Redesigning an antibody Fv against a helix-turn-helix regulator, question by question

The target is a helix-turn-helix transcriptional regulator from Paenibacillus sp. RUD330; the sequence shown may be only one domain of it.

Target sequence: MTQVGQKLGERLTGERHRRGMDQHQFSDKLKISRAALSHYEKGRREPSLTLIASFADTLGVSCDYLLGRTSDPGNGGFRDE

Starting antibody Fv, VH then VL, each numbered straight along its own chain: VH: QVQLVQSGAEVKKPGSSVKVSCKASGGRVRRYIISWVRQAPGQGLEWMGWITPSVDVTNYAQKFQGRVIITADESSNTAYMELNSLKSEDTAVYYCAKIRVRYDYSNPIIPTFELDIWGQGTMVTVSS VL: DIVLTQTPLSLPVSLGDQASISCRSSQSLVESDPNISLHWYLQKPGQSPKLLIYKISNRASGVPDRFSGSGSGTDFTLKISRVEAEDLGVYFCSQIGPFSPITFGAGTKLELK

Everything said here about structure or binding, outcomes included, comes from computer prediction; none of it has been measured.

Q: Tell me plainly whether VH I33D/N59H helps or harms the binder's predicted binding. I33 sits in CDR-H1 and N59 in CDR-H2. The starting design is the baseline, and its modelled pose is too uncertain to say what either residue touches.
A: Harms, by prediction. The variant ranks below the baseline, so the starting design stays. Its own pose is no more trustworthy, so no contact explains the drop, and the two mutations can't be separated.

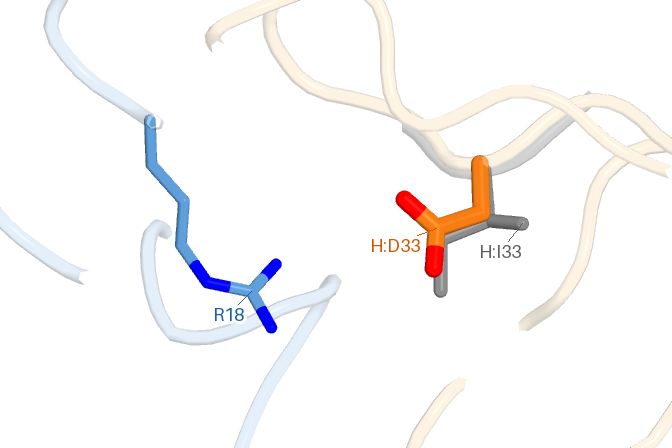
Close-up of VH I33D near the target's R18, with the old side chain in gray, the new one in orange and the target's residues in blue; the old binder is laid onto the new pose. Here and below, any dashes link polar atoms that lie close in one sampled model; the description keeps to bonds found in a majority of the models.

Q: How would VH R100L/S106T/P111L change the predicted interaction with the target? All three positions are in CDR-H3, and the baseline still offers no reliable contacts for them.
A: It would weaken it, the prediction says. The starting design remains the baseline. The variant's pose is also unreliable, so the contacts can't say whether losing the positive charge of R100, or either of the other changes, is responsible.

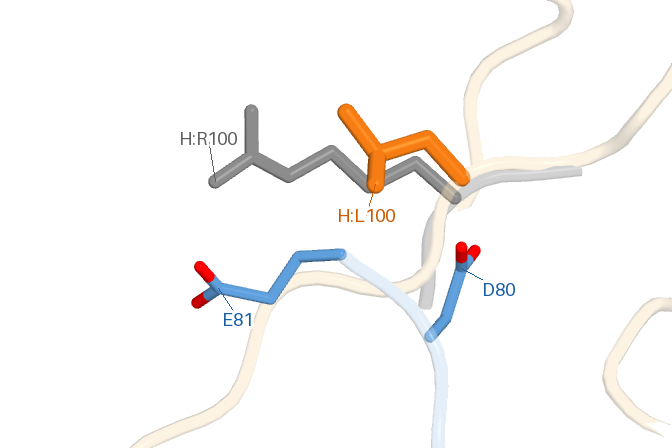
Close-up of VH R100L, drawn with the target's D80 and E81.

Q: What's VH P53I/Y105W/F113W likely to do to binding? P53 is in CDR-H2, while Y105 and F113 are in CDR-H3. What the old residues touch is still unknown.
A: Likely enhance it: the variant is predicted to be better and becomes the new baseline. Now there are contacts to read. W105 lies against the target's Y65, S71 and P73, and W113 against its G20, while I53 has no lasting contact. The broad aromatic surfaces of the tryptophans may help, but the three mutations arrive together and none can claim the gain.

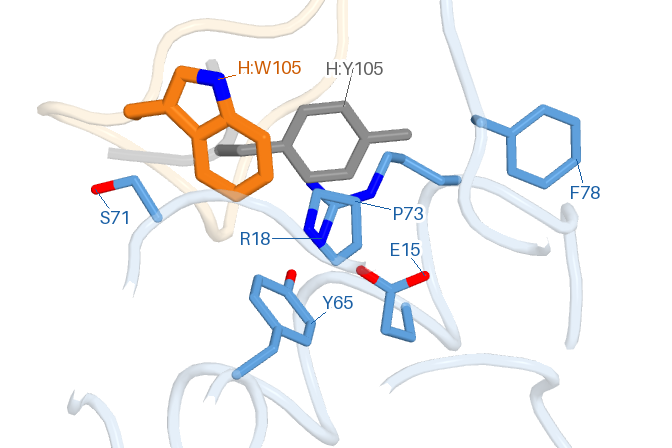
Close-up of VH Y105W among target residues including Y65, S71 and P73.

Q: I'd welcome your opinion on whether VH V101N/Y103Q pushes the predicted affinity of the binder up or down. Both are in CDR-H3. In the baseline, V101 rests on the target's R18, and Y103 packs there too while hydrogen-bonding to R18 and Y65.
A: Down, and by a lot in the prediction. The baseline is unchanged. The model no longer settles on a dependable pose, so neither new residue has contacts to report. A likely reason is that asparagine and glutamine give up the nonpolar and aromatic surface that covers R18.

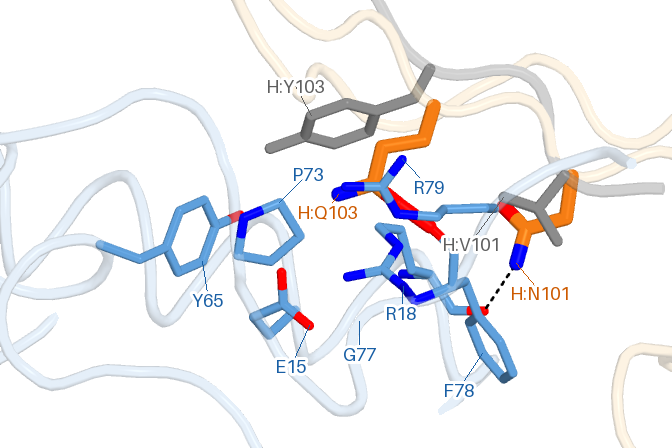
Close-up of VH Y103Q and V101N, drawn with target residues including R18, Y65 and R79.

Q: Does VH T52V/V57L with VL F99Q reduce the binder's predicted affinity for the target? In CDR-H2, T52 hydrogen-bonds to the backbone of the target's R19 and packs against that residue, and V57 packs on M21. In CDR-L3, F99 covers H17, G20 and M21.
A: Yes, affinity seems to decrease, with a large predicted drop. The baseline holds. No new contacts can be read with confidence. Valine's side chain can't make a hydrogen bond, and glutamine lacks phenylalanine's aromatic ring; either loss could matter, and the bundle doesn't say which does.

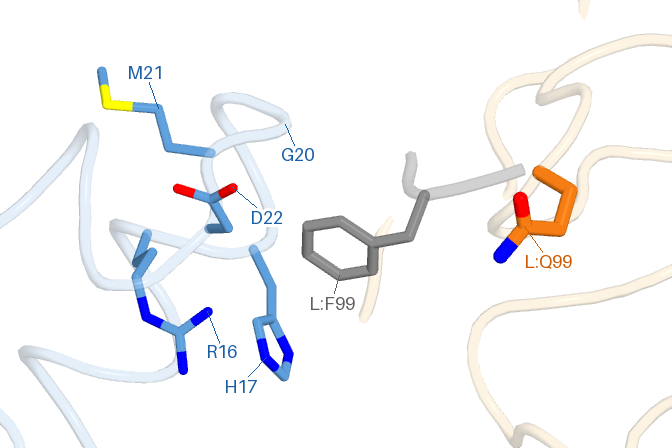
Close-up of VL F99Q near target residues including H17, G20 and M21, with the variant laid onto the earlier design's pose.

Q: Would VH Y32F/T52S help or hurt the predicted interaction with the target? Y32, in CDR-H1, has no lasting contact in the baseline. T52, in CDR-H2, has the same hydrogen bond and packing at the target's R19 as before.
A: Hurt, and badly, according to the prediction. The baseline stays put. The variant has no pose worth interpreting. Serine keeps a hydroxyl but is smaller than threonine, so some packing may be lost; even so, the contacts don't account for so large a fall.

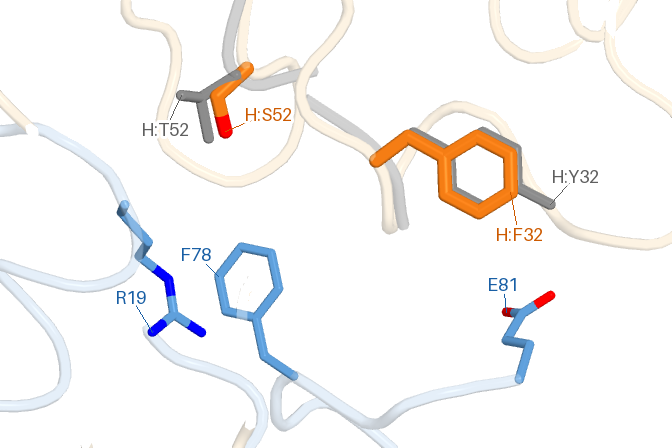
Close-up of VH T52S and Y32F, drawn with the target's R19, F78 and E81, with the variant laid onto the earlier design's pose.

Q: Tell me plainly whether VH W105P/I110Y helps or harms the binder's predicted binding. Both are in CDR-H3. W105 packs on the target's Y65, S71 and P73; I110 has no lasting contact.
A: Helps, with a large predicted gain, and this variant is the new baseline. P105 keeps only the contact with S71, while Y110 now packs on H17. Elsewhere, VL N35 gains a hydrogen bond and packing at H17, and VH I109 loses its packing on T13. An aromatic ring beside H17 may be part of the benefit, though the pair can't be split.

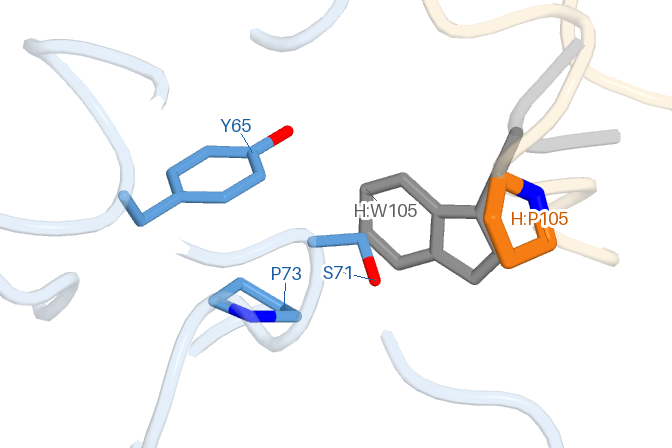
Close-up of VH W105P with the target's Y65, S71 and P73.

Q: How would VH I99L/N107S/P111D change the predicted interaction with the target? These are all CDR-H3 positions. I99 and N107 have no lasting contacts in the baseline, while P111 packs on the target's H17 and R18.
A: It would weaken it greatly, by prediction, so the baseline isn't replaced. The new side chains have no reliable contacts. Swapping nonpolar proline for charged aspartate may cost packing at H17 and R18, but the other two mutations could contribute as well.

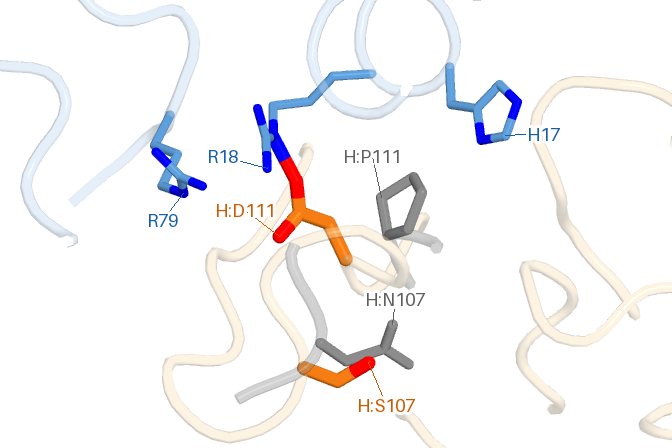
Close-up of VH P111D and N107S, drawn with the target's H17, R18 and R79.

Q: What's VH P108E, a single mutation in CDR-H3, likely to do to binding? In the baseline, P108 makes only slight contact with the target's E10, R11 and G14.
A: Likely diminish it, and the predicted loss is large. The baseline carries on as it was. The model can't place the variant with confidence. A negative glutamate near the target's own E10 may be repelled, although R11 close by could offset some of that.

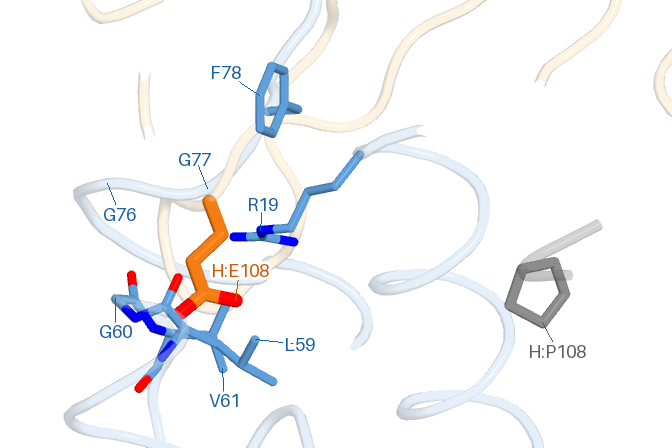
Close-up of VH P108E, drawn with target residues including R19, L59 and F78, with the variant laid onto the earlier design's pose.

Q: I'd welcome your opinion on whether VH I33D/R100H/V101D pushes the predicted affinity of the binder up or down. I33, in CDR-H1, packs on the target's F78. In CDR-H3, R100 forms a salt bridge with D80, and V101 packs on R18 and F78.
A: Down, by a wide predicted margin. The baseline survives. No trustworthy contacts replace the old ones. Two new aspartates and a lost arginine make this part of the binder more negative, which probably suits the target's D80 poorly; the share of each mutation is unknown.

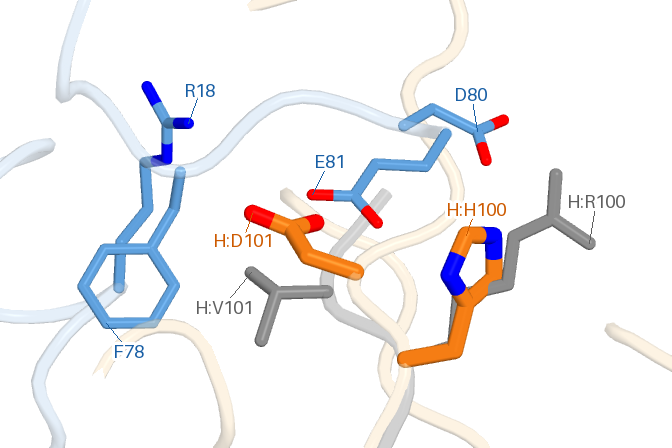
Close-up of VH V101D and R100H, drawn with the target's R18, F78, D80 and E81, with the variant laid onto the earlier design's pose.

Q: Does VH R102S reduce the binder's predicted affinity for the target? This is one mutation in CDR-H3, where R102 has a marginal contact with the target's D80.
A: Yes, affinity seems to decrease in the prediction, though less drastically than with many of the variants above. The baseline is kept. S102 has no lasting contact, while VH I109 picks up packing on T13. Losing a positive charge near D80 is a plausible cause.

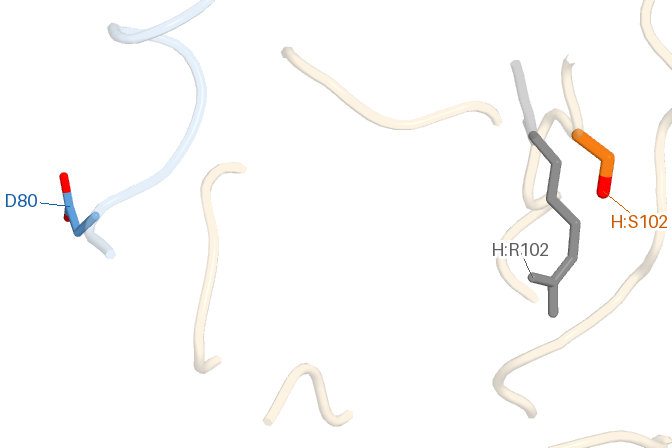
Close-up of VH R102S beside the target's D80.

Q: Would VH W50Y/T52D with VL F99G help or hurt the predicted interaction with the target? In CDR-H2, W50 packs on the target's G20, and T52 hydrogen-bonds to the backbone of R19 and packs on that residue. In CDR-L3, F99 covers H17, G20 and M21.
A: Hurt, with a large predicted loss. The baseline stands. The variant's pose is too doubtful to yield contacts. Glycine has no side chain to replace the phenylalanine ring, which is one likely cost among three simultaneous changes.

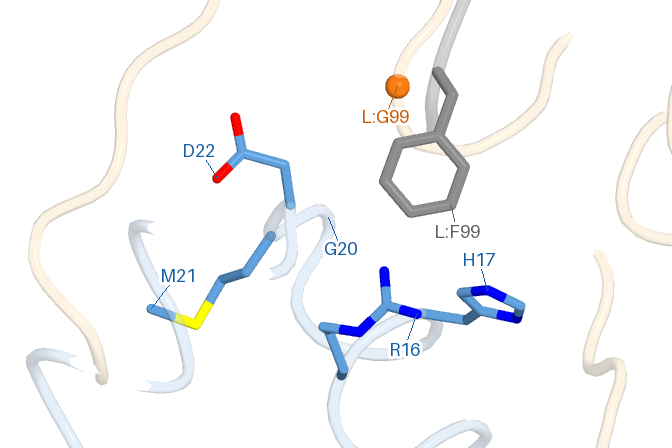
Close-up of VL F99G near target residues including H17, G20 and M21, with the variant laid onto the earlier design's pose.

Q: Tell me plainly whether VH W50N with VL P98N helps or harms the binder's predicted binding. W50, in CDR-H2, packs on the target's G20; P98, in CDR-L3, lightly touches H17 and G20.
A: Harms, and the predicted damage is large. The baseline remains. N50 has no lasting contact, but N98 packs on H17, VL F99 reaches D22, and VH I109 gains packing on T13 while losing its backbone hydrogen bond to H17. The loss of tryptophan's large surface may outweigh these gains, though the pair leaves that unproven.

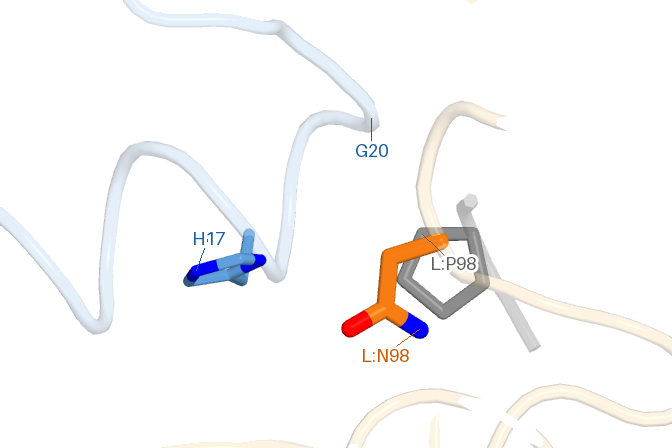
Close-up of VL P98N with the target's H17 and G20.

Q: How would VH W113Y, a single mutation in CDR-H3, change the predicted interaction with the target? W113 packs on the target's G20.
A: It would weaken it severely, the prediction suggests. The baseline is retained. Y113 has no dependable contacts. Tyrosine is also aromatic but smaller, so the size of the tryptophan may be what counts.

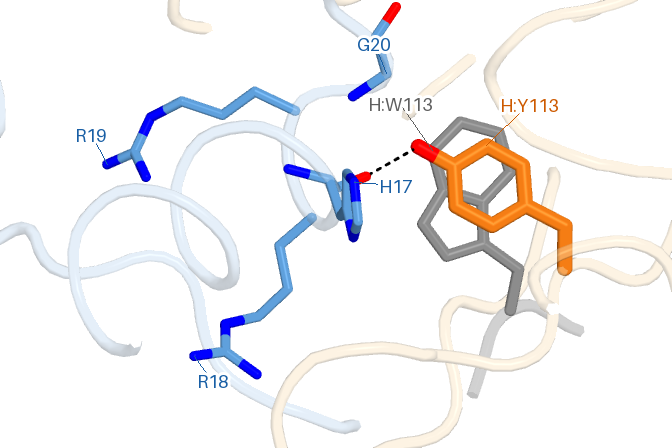
Close-up of VH W113Y, drawn with the target's H17, R18, R19 and G20.

Q: What's VH T52N likely to do to binding? The mutation stands alone in CDR-H2, where T52 hydrogen-bonds to the backbone of the target's R19 and packs on that residue.
A: Likely enhance it: the variant is predicted to be better and becomes the baseline. N52 keeps the hydrogen bond and now packs on F78. Elsewhere in VH, K98 forms a salt bridge with D80, V101 makes a backbone-to-backbone hydrogen bond with D80, and Y103 packs on P73. Asparagine is polar and larger than threonine, which may let it serve both R19 and F78.

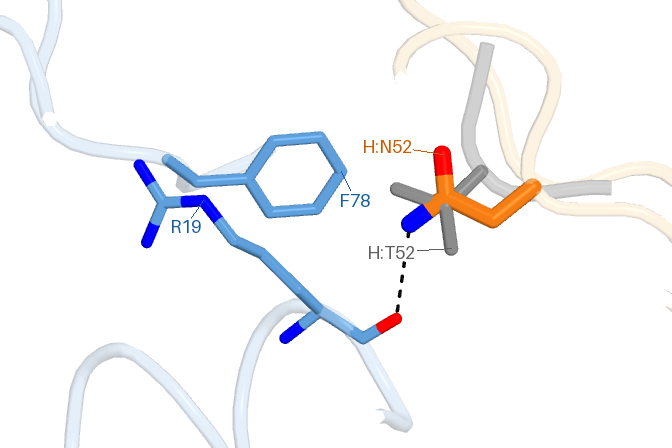
Close-up of VH T52N with the target's R19 and F78.

That last variant is the best design overall, and it is predicted to bind far better than the start. It carries VH T52N, P53I, Y105P, I110Y and F113W.

Final design, VH then VL: VH: QVQLVQSGAEVKKPGSSVKVSCKASGGRVRRYIISWVRQAPGQGLEWMGWINISVDVTNYAQKFQGRVIITADESSNTAYMELNSLKSEDTAVYYCAKIRVRYDPSNPIYPTWELDIWGQGTMVTVSS VL: DIVLTQTPLSLPVSLGDQASISCRSSQSLVESDPNISLHWYLQKPGQSPKLLIYKISNRASGVPDRFSGSGSGTDFTLKISRVEAEDLGVYFCSQIGPFSPITFGAGTKLELK

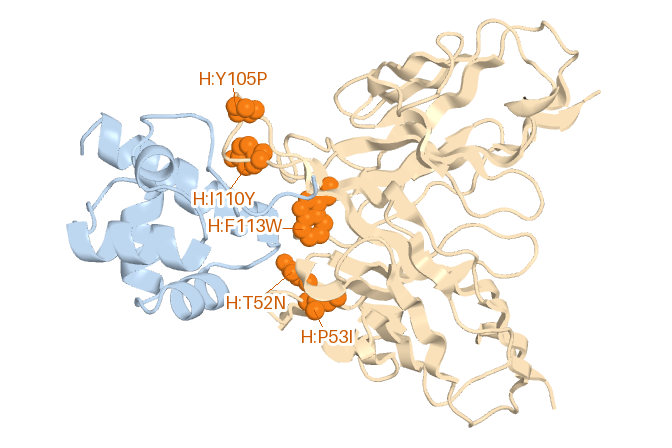
The whole final complex, with the target in pale blue, the binder in pale orange and the side chains that differ from the start as orange spheres.

What does this target want from a binder? Around its H17, G20 and M21, the predictions favor broad, mostly nonpolar surface. VH W113 has the clearest support, since tyrosine alone does large predicted harm there. VH W50 and VL F99 look similar, but their replacements were only tried alongside other mutations. VH Y110 and P111 also pack on H17, and VL N35 adds a hydrogen bond to it.

At R19, the predictions favor a polar side chain at VH 52 that also reaches F78. Asparagine does this on its own; valine, serine and aspartate all appear in losing combinations. Near R18 and F78, nonpolar I33 and V101 and aromatic Y103 look worth keeping, again on evidence from combined mutations.

Around D80, positive charge seems welcome. Losing R102 alone is predicted to hurt, and K98 forms a salt bridge there in the final model. Added negative charge is best avoided, and so is glutamate at VH 108, near E10. VH D116 already sits close to D80 with the same charge, a possible weak spot that none of these variants tests.

VH 105 seems more forgiving: both tryptophan and proline appear in improved variants, each with other mutations.